Researcher: The target is an AMP-binding protein from Actinomycetes, possibly just one domain of it.

Target sequence: MTDPRPMSATLCDAFQRTAAVAPDTVALRTVGATRTVTWRALAEDVRLLAAGLAGLGVRRGDTVALMMTNRVEFFPVDLAAQHLGAIPFSVYNTLPAAQLAHVLRNSGSRVMVCETQYLPVVRESGVAVEHLILVDGDEVPAGGEETRTADDETMTYGDEAKPAEGTLSLEILRARGRANTSFDFDAAWRAVQPDDVL

Starting nanobody, numbered sequentially along the chain: QVQLVESGGGLVQAGGSLRLSCAASGISFDFHKMAWYRQDPGKQRALVARIFSPGWIDYDDSVKGRFTISRDNAKNTVHLQMNSLKPEDTAVYYCNARNAEKRRNYWGQGTQVTVSS

Predicted starting complex, target first:
Amino acid sequence: MTDPRPMSATLCDAFQRTAAVAPDTVALRTVGATRTVTWRALAEDVRLLAAGLAGLGVRRGDTVALMMTNRVEFFPVDLAAQHLGAIPFSVYNTLPAAQLAHVLRNSGSRVMVCETQYLPVVRESGVAVEHLILVDGDEVPAGGEETRTADDETMTYGDEAKPAEGTLSLEILRARGRANTSFDFDAAWRAVQPDDVL
Amino acid sequence: QVQLVESGGGLVQAGGSLRLSCAASGISFDFHKMAWYRQDPGKQRALVARIFSPGWIDYDDSVKGRFTISRDNAKNTVHLQMNSLKPEDTAVYYCNARNAEKRRNYWGQGTQVTVSS
């Protein structure tokens, strides 16, 4: 009789085991089910975002500030930080600029992930976060319109809102993570200890 | 030079299936969000399905359960499997690639899908 499989020792272990066992099962779903995320897609996203955050200098023990509403994008960002042994923490999305400045200075976070709507309060806080990542920075604003410009005959190029200066979109972070081929994701999350997030 | 070439459109009876394909050159799907849009005469293009780089998928409500978007990064292709087709699905379908870093959209030439009742 073989021993039962060991129970997961960390949240990273539990996550990776679930994704391996049921990769095509839905892990996350938006209200109204317009967007779904399988365990396979979520695990890949966590891998890309962890590699992206590592490329920005996020290491074990570092904090990552998260300021957003309830949205499914929270989960891969939060999990990616945890897979680095980093400390993701939520900032109340209603904080005025002075209180936000206090939180950011106390945490010492070099990386903040937020929604575009919070950019004004982050800028007003006066804290220079090294990397500000927008979970919705690639979306067309309400009332925005496509302006056609083309570099060749088969393409159209819309005049979308320019990215806010000094920010990254979530898609750019994913792309940087994919390009970060020297990052050993499996080594990183397997090194996470049960009490790293205290 | 970026090119997107759609194929697989055509005429099909209601209840039938079509598989649209989009072959891309000059881009890497690893850095692009890929989508299928449809355009009805006199209207703006409307999202049908979108797949993000890690595999997140969005569907318009009218096609959920009937259409499946997929991509093959090795072949630099994206597909739209269209099942249980209805006359309302008749439109020109366009492949779209969006580079978030450059904030650029690339479009194919379009492929006509016609569903007869």
């Amino acid at each position: 009789m073989t021993d039962p499989r060991p129970m997961s020792a960390t949240l990273c272990d539990a996550f990776q085991r679930t994704a391996a066992v049921a990769p095509d099962t839905v892990a996350l779903r938006t209200v109204g089910a317009t967007r779904t995320v399988t365990w396979r897609a979520l695990a890949e996203d966590v891998r890309l975002l962890a590699a992206g955050l590592a490329g920005l200098g996020v290491r074990r023990g570092d904090t990552v500030a998260l300021m957003m509403t309830n949205r499914v994008e929270f989960f891969p960002v939060d999990l990616a930080a945890q897979h680095l042994g980093a400390i993701p923490f939520s900032v109340y999305n209603t904080l005025p600029a002075a209180q936000l400045a206090h939180v950011l200075r106390n945490s010492g976070s070099r990386v903040m992930v937020c929604e575009t709507q919070y950019l004004p309060v982050v800028r007003e806080s006066g804290v220079a976060v090294e990397h500000l990542i927008l979970v919705d920075g690639d979306e067309v604003p309400a009332g925005g319109e496509e302006t056609r410009t083309a570099d060749d005959e088969t393409m159209t190029y819309g005049d979308e809102a320019k990215p806010a200066e000094g920010t990254l979109s979530l898609e750019i972070l994913r792309a940087r993570g994919r390009a970060n081929t020297s990052f050993d994701f499996d080594a990183a999350w397997r090194a996470v200890q049960p009490d790293d997030v205290l | 030079q970026v090119q997107l070439v759609e194929s697989g459109g055509g005429l099909v009876q209601a209840g039938g299936s079509l598989r649209l394909s989009c072959a891309a050159s000059g881009i890497s799907f690893d850095f692009h969000k890929m989508a299928w849009y449809r355009q009805d005469p006199g209207k703006q293009r409307a999202l049908v399905a979108r797949i993000f780089s890690p595999g997140w998928i969005d569907y318009d409500d009218s096609v959920k359960g009937r259409f499946t978007i997929s991509r093959d990064n090795a072949k630099n292709t994206v597909h739209l499997q269209m099942n249980s087709l209805k006359p309302e699905d008749t439109a020109v379908y366009y492949c779209n690639a969006r580079n978030a870093e450059k904030r650029r959209n690339y479009w194919g030439q379009g492929t006509q899908v016609t569903v007869s009742s």

Modeller: Every structure and effect here is computed rather than measured, and rests on a prediction of how well the two proteins fit together.

Researcher: The first variant changes the nanobody's isoleucine 57 to leucine, glutamate 101 to proline and arginine 104 to lysine. Ile57 in CDR2 grazes target residues Thr34 to Thr36, while Glu101 and Arg104 in CDR3 brush the target's Ile172 and Tyr157, respectively. What happens?

Modeller: Predicted binding is weaker than for the starting design, and no reliable pose emerges. Proline may constrain CDR3 awkwardly, but the three effects can't be separated.

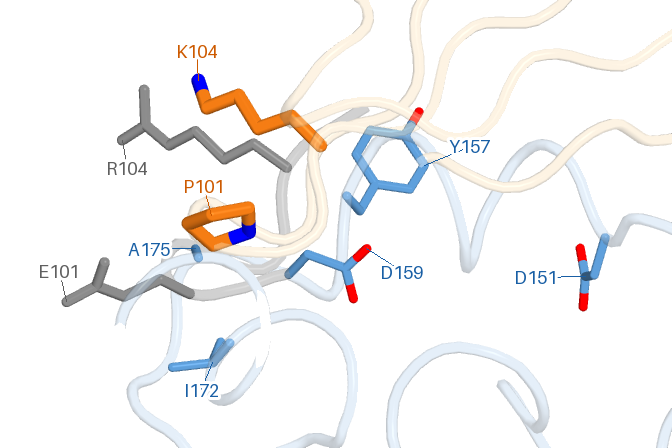
Arginine 104 to lysine and glutamate 101 to proline, with old side chains in gray, new ones in orange and target residues, including Tyr157 and Ile172, in blue. Throughout, dashed lines are the polar contacts of just the one model drawn; only those that persist from model to model count as bonds in the text.

Researcher: What about glutamate 101 to leucine alone, at that light contact with the target's Ile172?

Modeller: Predicted binding weakens, and the placement is uncertain. A hydrophobic side chain beside an isoleucine looks reasonable, so the contacts offer no explanation.

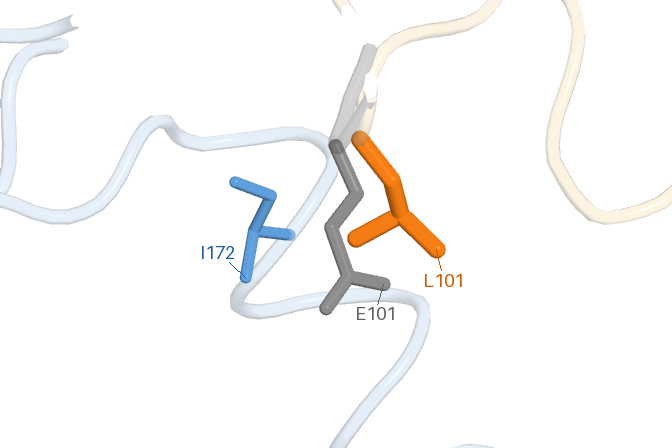
Glutamate 101 to leucine, beside the target's Ile172.

Researcher: In CDR1, Phe31 rests against the target's Ala175. How does phenylalanine 31 to tyrosine fare?

Modeller: Predicted binding is about the same. The ring still meets Ala175, and the added hydroxyl seems to contribute little. The starting design stays.

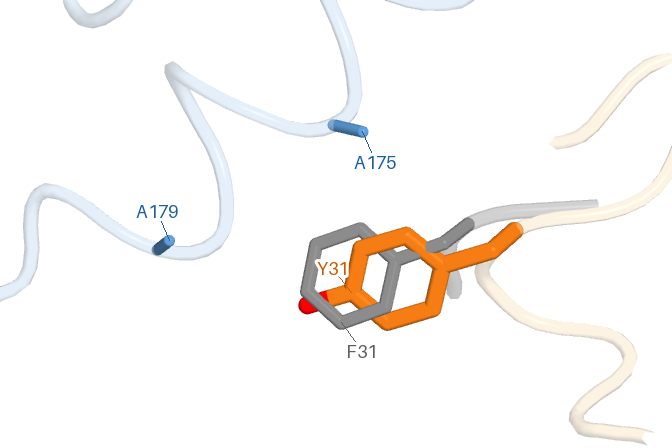
Phenylalanine 31 to tyrosine, with the target's Ala175 and Ala179.

Researcher: Gly55 in CDR2 only just reaches the target's Ala41. What does glycine 55 to lysine do?

Modeller: It gives weaker predicted binding and no dependable pose. The loop may need glycine's backbone freedom, or lack room for a long side chain.

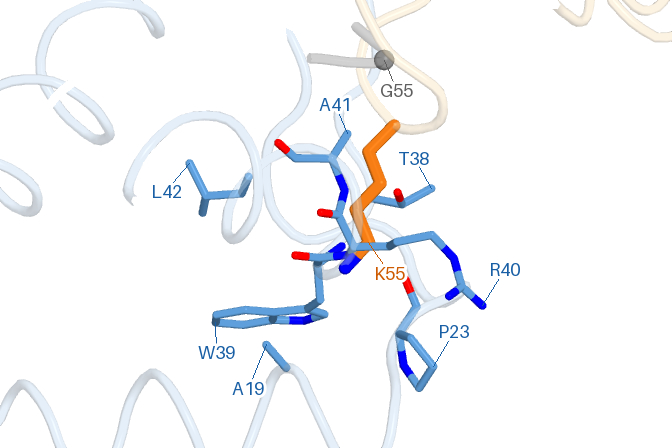
Glycine 55 to lysine, laid onto the earlier pose near the target's Thr38, Arg40 and Ala41.

Researcher: Take aspartate 30 to tyrosine, serine 53 to tryptophan and arginine 98 to lysine. Asp30 lies against the target's Arg178, Ser53 hydrogen-bonds to its Glu171, and Arg98 forms a salt bridge with its Glu160.

Modeller: Binding is predicted to be weaker, with the complex left unsettled. Tryptophan is a bulky replacement for a small hydrogen-bonding residue, though any of the three could be responsible.

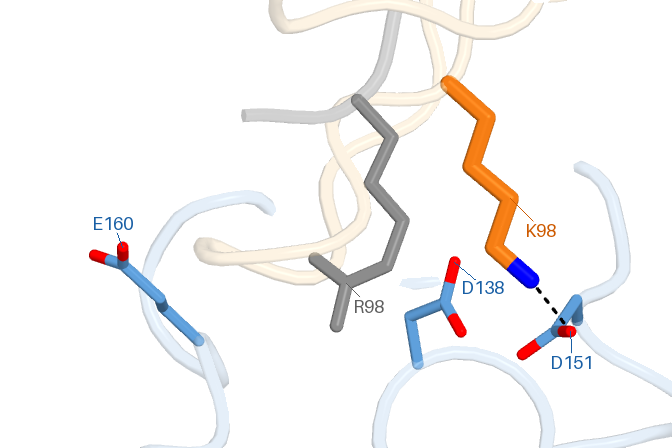
Arginine 98 to lysine, with the target's Asp138, Asp151 and Glu160.

Researcher: And phenylalanine 29 to valine, lysine 33 to methionine and glutamate 101 to leucine? In CDR1, Phe29 has no lasting target contact and Lys33 forms a salt bridge with the target's Asp138. Glu101 skims the target's Ile172.

Modeller: Predicted binding is stronger, so all three enter the best design so far. Leu101 packs against the target's Ala175, Met33 only brushes its Asp138, and Val29 makes no steady contact. The nanobody's Phe52 and the backbone of Ser53 gain contacts with the target's Glu171. Better packing along that helix may outweigh the lost salt bridge. Leu101 alone weakened predicted binding, so the gain needs at least one of its companions.

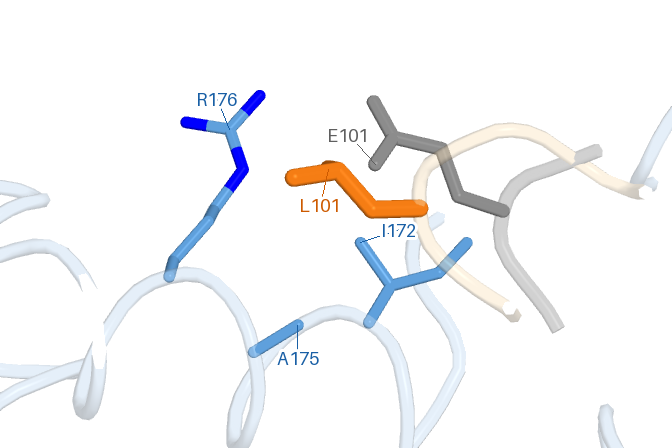
Glutamate 101 to leucine, with the target's Ile172, Ala175 and Arg176.

Researcher: In that design, the backbone of Asp30 hydrogen-bonds to the target's Arg178. What about aspartate 30 to glycine?

Modeller: Predicted binding becomes much stronger, making this the best design so far. Gly30 hardly meets Arg178, but the backbone of the nanobody's Phe31 takes over the hydrogen bond, and its Arg104 packs against the target's Met155. Glycine probably lets CDR1 settle more comfortably against the helix.

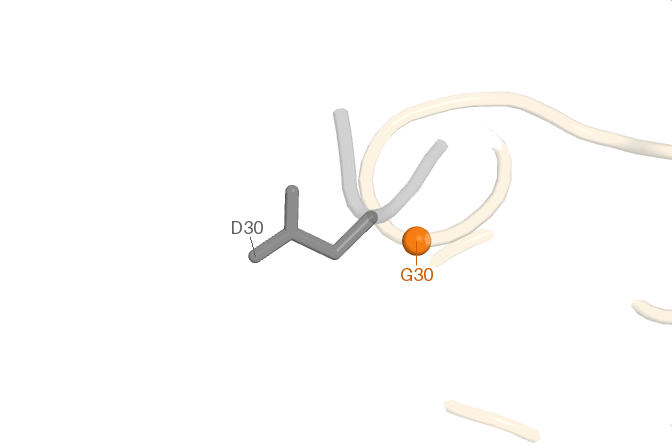
Aspartate 30 to glycine, with no target residue close enough to be drawn.

Researcher: Now consider phenylalanine 31 to glutamate, proline 54 to alanine and arginine 104 to glutamate. Phe31 also packs against the target's Arg178, Pro54 in CDR2 sits against its Glu44, Asp45 and Arg174, and Arg104 has that Met155 contact.

Modeller: Predicted binding is much weaker, and no convincing pose remains. Losing two packing rings could do that, as could adding negative charge against an acidic target. The causes are entangled.

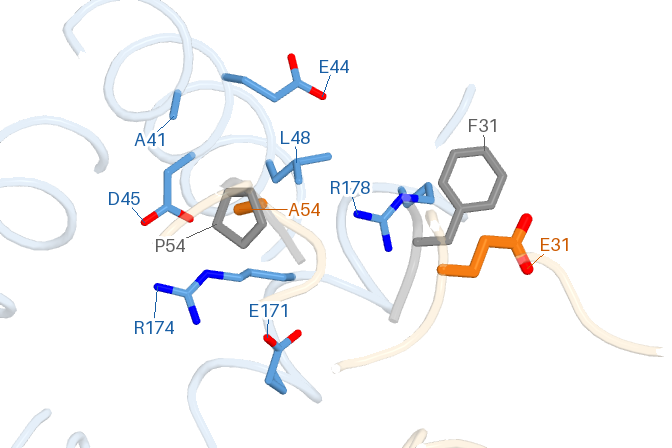
Proline 54 to alanine and phenylalanine 31 to glutamate, with the target's Glu44, Asp45, Arg174 and Arg178.

Researcher: How about glycine 26 to aspartate, alanine 100 to leucine and tyrosine 106 to phenylalanine? Gly26 in CDR1 has no steady contact. In CDR3, Ala100 nestles against the target's Glu171 and Ile172, and Tyr106 leans on its Arg148.

Modeller: The prediction is for much weaker binding. Leu100 keeps both neighbors and adds the target's Tyr157, Phe106 merely grazes its Glu153, and Asp26 gains no contact. Leucine may crowd a spot that suits alanine, but it isn't tested alone.

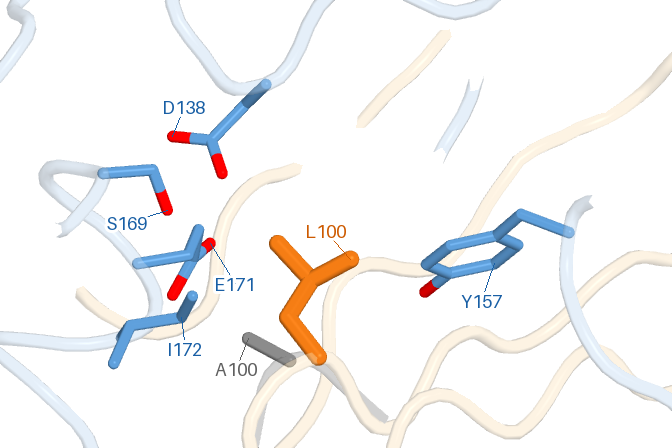
Alanine 100 to leucine, with the target's Tyr157, Glu171 and Ile172.

Researcher: What of serine 53 to aspartate with glycine 55 to isoleucine? Ser53 hydrogen-bonds to the target's Glu171 through both side chain and backbone, and Gly55 lightly meets its Ala41.

Modeller: Much weaker binding is predicted, without a trustworthy pose. Aspartate would put a negative charge by Glu171, and isoleucine adds bulk where lysine was already unfavorable. Either could matter.

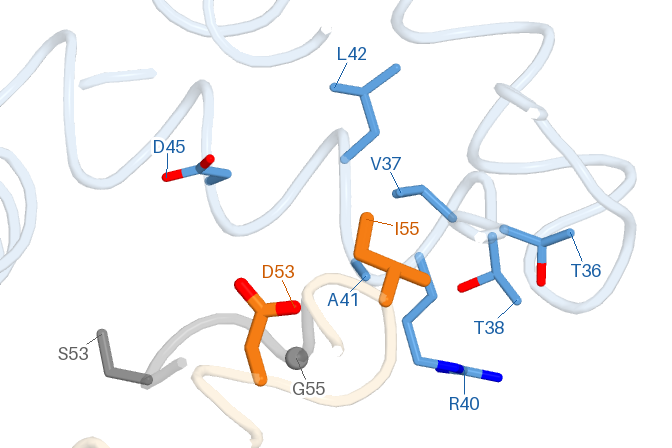
Serine 53 to aspartate and glycine 55 to isoleucine, laid onto the earlier pose with the target's Val37, Ala41 and Asp45.

Researcher: In CDR3, take asparagine 99 to aspartate and asparagine 105 to aspartate. Asn99 has no stable contact. Asn105 lies against the target's Val140, Glu146 and Met155, and hydrogen-bonds to Glu146.

Modeller: Predicted binding strengthens, and both are kept in the best design so far. The pose shifts, with Asp105 hydrogen-bonding to the backbone of the target's Ala142 and Asp99 still lacking a steady partner. The nanobody's Arg98 bonds to the backbone of the target's Asp138, and framework residues Arg45 and Tyr94 meet its Met155. Some contacts go, including Phe31's backbone bond to the target's Arg178. A carboxylate accepts backbone hydrogen bonds well, which may help reseat CDR3, but neither substitution can claim sole credit.

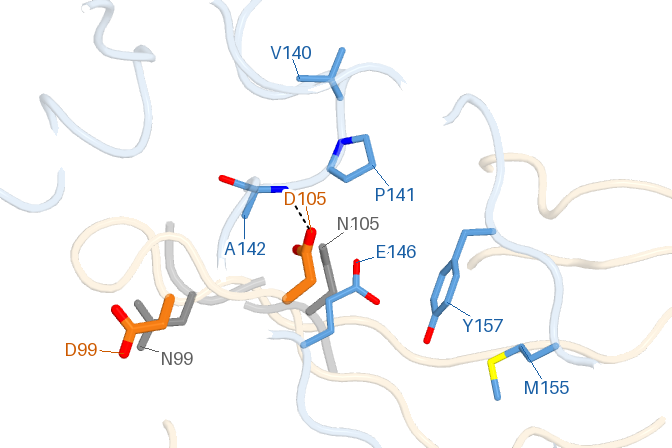
Asparagine 105 to aspartate and asparagine 99 to aspartate, with the target's Val140, Ala142, Glu146 and Met155.

Researcher: Arg104 now lies along the target's Glu145 and hydrogen-bonds to its backbone. What does arginine 104 to histidine do?

Modeller: Predicted binding hardly changes, so Arg104 stays. His104 just brushes the target's Ala142, while the nanobody's Phe31 regains its backbone bond. The Glu145 contact appears dispensable.

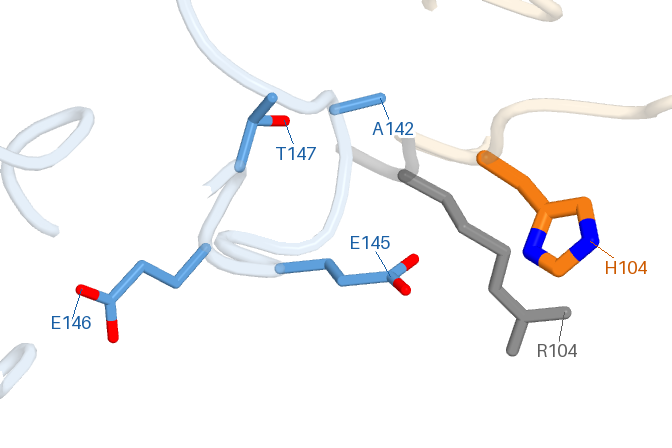
Arginine 104 to histidine, with the target's Ala142 and Glu145.

Researcher: And glycine 30 to phenylalanine, where Gly30 scarcely reaches the target's Arg178?

Modeller: Predicted binding is weaker. The ring makes little contact with Arg178, the pose moves, and the nanobody's Arg103 loses its packing on the target's Ile172. Since glycine also outperformed aspartate, this position probably benefits from flexibility more than from a side chain.

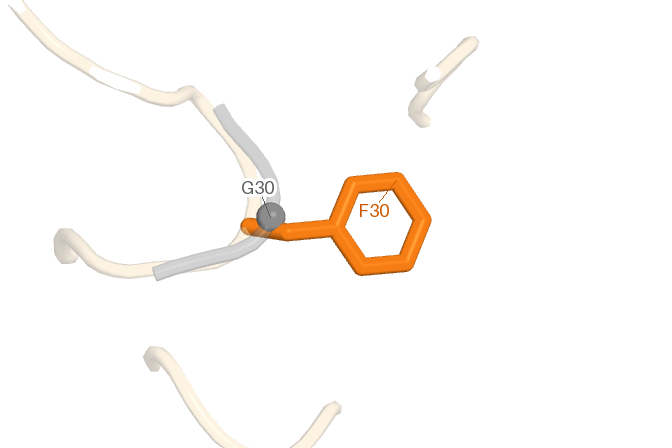
Glycine 30 to phenylalanine, with no target residue near enough to be drawn.

Researcher: Arg50 in CDR2 makes only glancing contact with the target's Asp138 and Glu139. What about arginine 50 to asparagine?

Modeller: Predicted binding is far weaker, and the nanobody has no clear placement. Such light contacts don't explain so large an effect. The positive charge may complement this acidic patch, or arginine may support the loop's shape.

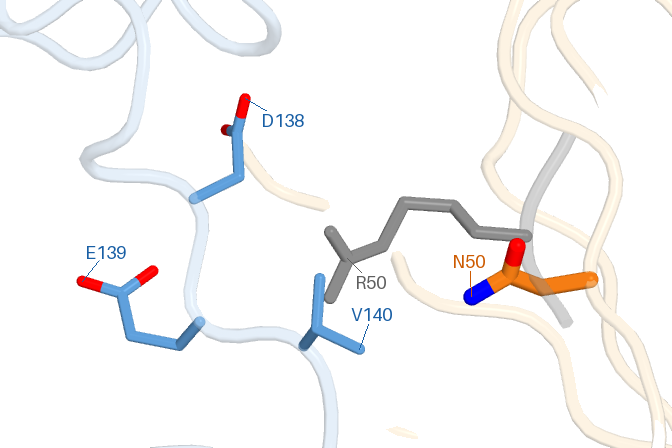
Arginine 50 to asparagine, with the target's Asp138, Glu139 and Val140.

Researcher: Tyr106 now just skims the target's Thr147. How does tyrosine 106 to asparagine compare?

Modeller: Predicted binding is essentially unchanged, and Tyr106 is retained. Asn106 skims Thr147 too, suggesting that the ring does little in this pose.

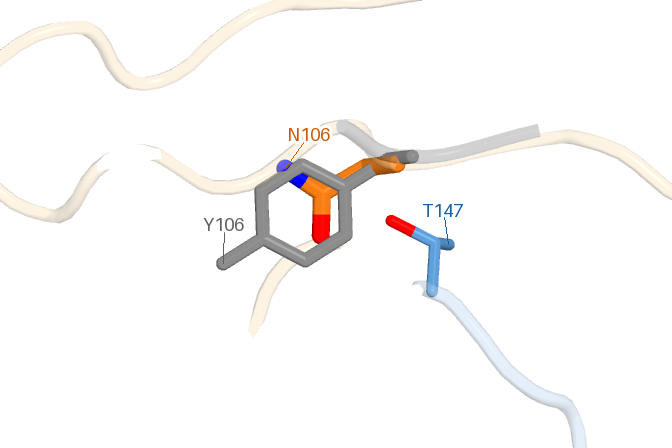
Tyrosine 106 to asparagine, beside the target's Thr147.

Researcher: What about serine 53 to lysine, where Ser53 hydrogen-bonds to the target's Glu171?

Modeller: Predicted binding turns much weaker, with no credible pose. Opposite charge is evidently not enough. The site probably needs serine's small size and hydroxyl, which also fits the variants containing tryptophan or aspartate there.

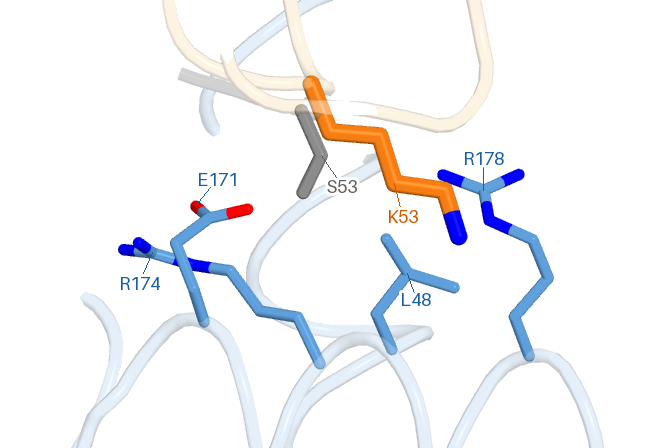
Serine 53 to lysine, laid onto the earlier pose with the target's Glu171, Arg174 and Arg178.

Researcher: Consider phenylalanine 31 to tyrosine, methionine 33 to asparagine and aspartate 58 to glutamate. Phe31 packs against the target's Arg178 and Met33 against its Asp138 and Glu171. Asp58 in CDR2 forms a salt bridge with its Arg35.

Modeller: Binding is predicted to be weaker. Tyr31 keeps its packing and Glu58 its salt bridge, but Asn33 loses the target's Asp138. The pose shifts, and the nanobody's Phe52 and Ser53 backbone lose contact with the target's Glu171. Tyr31 was neutral earlier, so suspicion falls more on the other two, without singling out either.

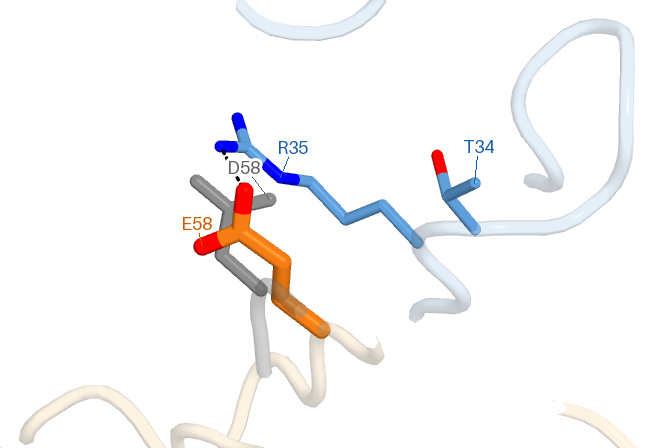
Aspartate 58 to glutamate, with the target's Thr34 and Arg35.

Researcher: Tyr59 in CDR2 forms a backbone-to-backbone hydrogen bond with the target's Thr34. What does tyrosine 59 to phenylalanine do?

Modeller: It leaves predicted binding about the same, and Tyr59 stays. The bond persists, as expected for one that doesn't involve the hydroxyl.

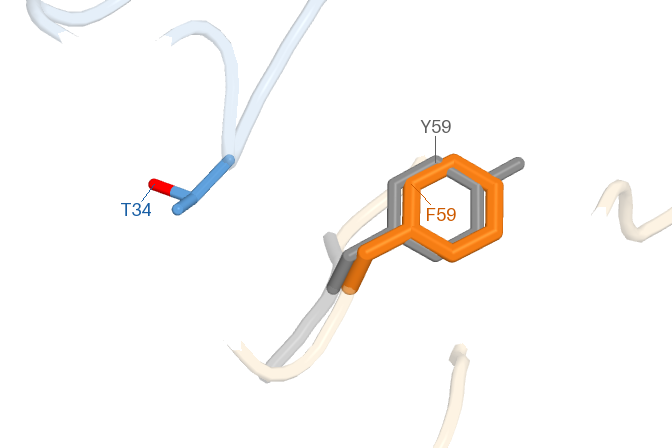
Tyrosine 59 to phenylalanine, beside the target's Thr34.

Researcher: Which design is best overall?

Modeller: The one carrying Val29, Gly30, Met33, Asp99, Leu101 and Asp105. Its predicted binding is much stronger than the starting design's, and its interface is modelled with confidence.

Final sequence: QVQLVESGGGLVQAGGSLRLSCAASGISVGFHMMAWYRQDPGKQRALVARIFSPGWIDYDDSVKGRFTISRDNAKNTVHLQMNSLKPEDTAVYYCNARDALKRRDYWGQGTQVTVSS

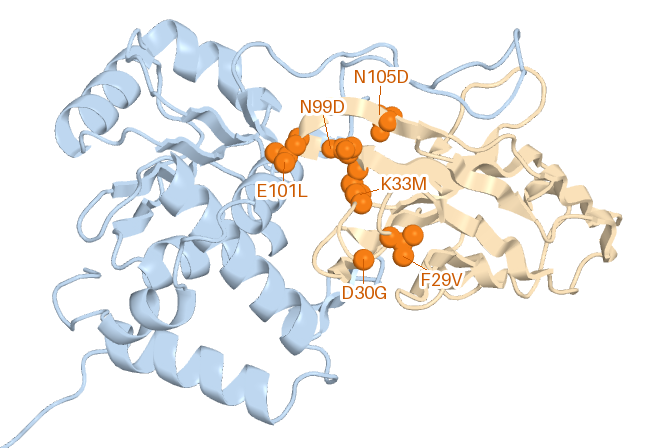
The whole final complex, with the target in pale blue, the nanobody in pale orange and side chains that differ from the start as orange spheres.

Researcher: So what does this target want from a binder?

Modeller: The predictions favor a close-fitting CDR2. There, a small Ser53 hydrogen-bonds to the target's Glu171, Pro54 packs against its Glu44, Asp45 and Arg174, and an acidic residue at 58 pairs with its Arg35. The nanobody's Trp56, never varied, sits among the target's Leu28, Val37, Val72 and Pro76 and hydrogen-bonds to its Asp45.

Along the target's helix from Glu171 to Arg178, they favor nonpolar packing by the nanobody's Phe31, Met33, Phe52, Ala100 and Leu101, with a flexible Gly30 nearby. Met33 and Leu101 are supported only as part of a combination. The target's loop from Asp138 to Glu145 offers backbone hydrogen bonds to the nanobody's Arg98, Arg103 and Asp105. Nanobody positions 59, 104 and 106 each tolerate the single substitution tried there.

The predictions argue against bulk at nanobody positions 30, 53 and 55, and against giving up Arg50, however slight its direct contacts look.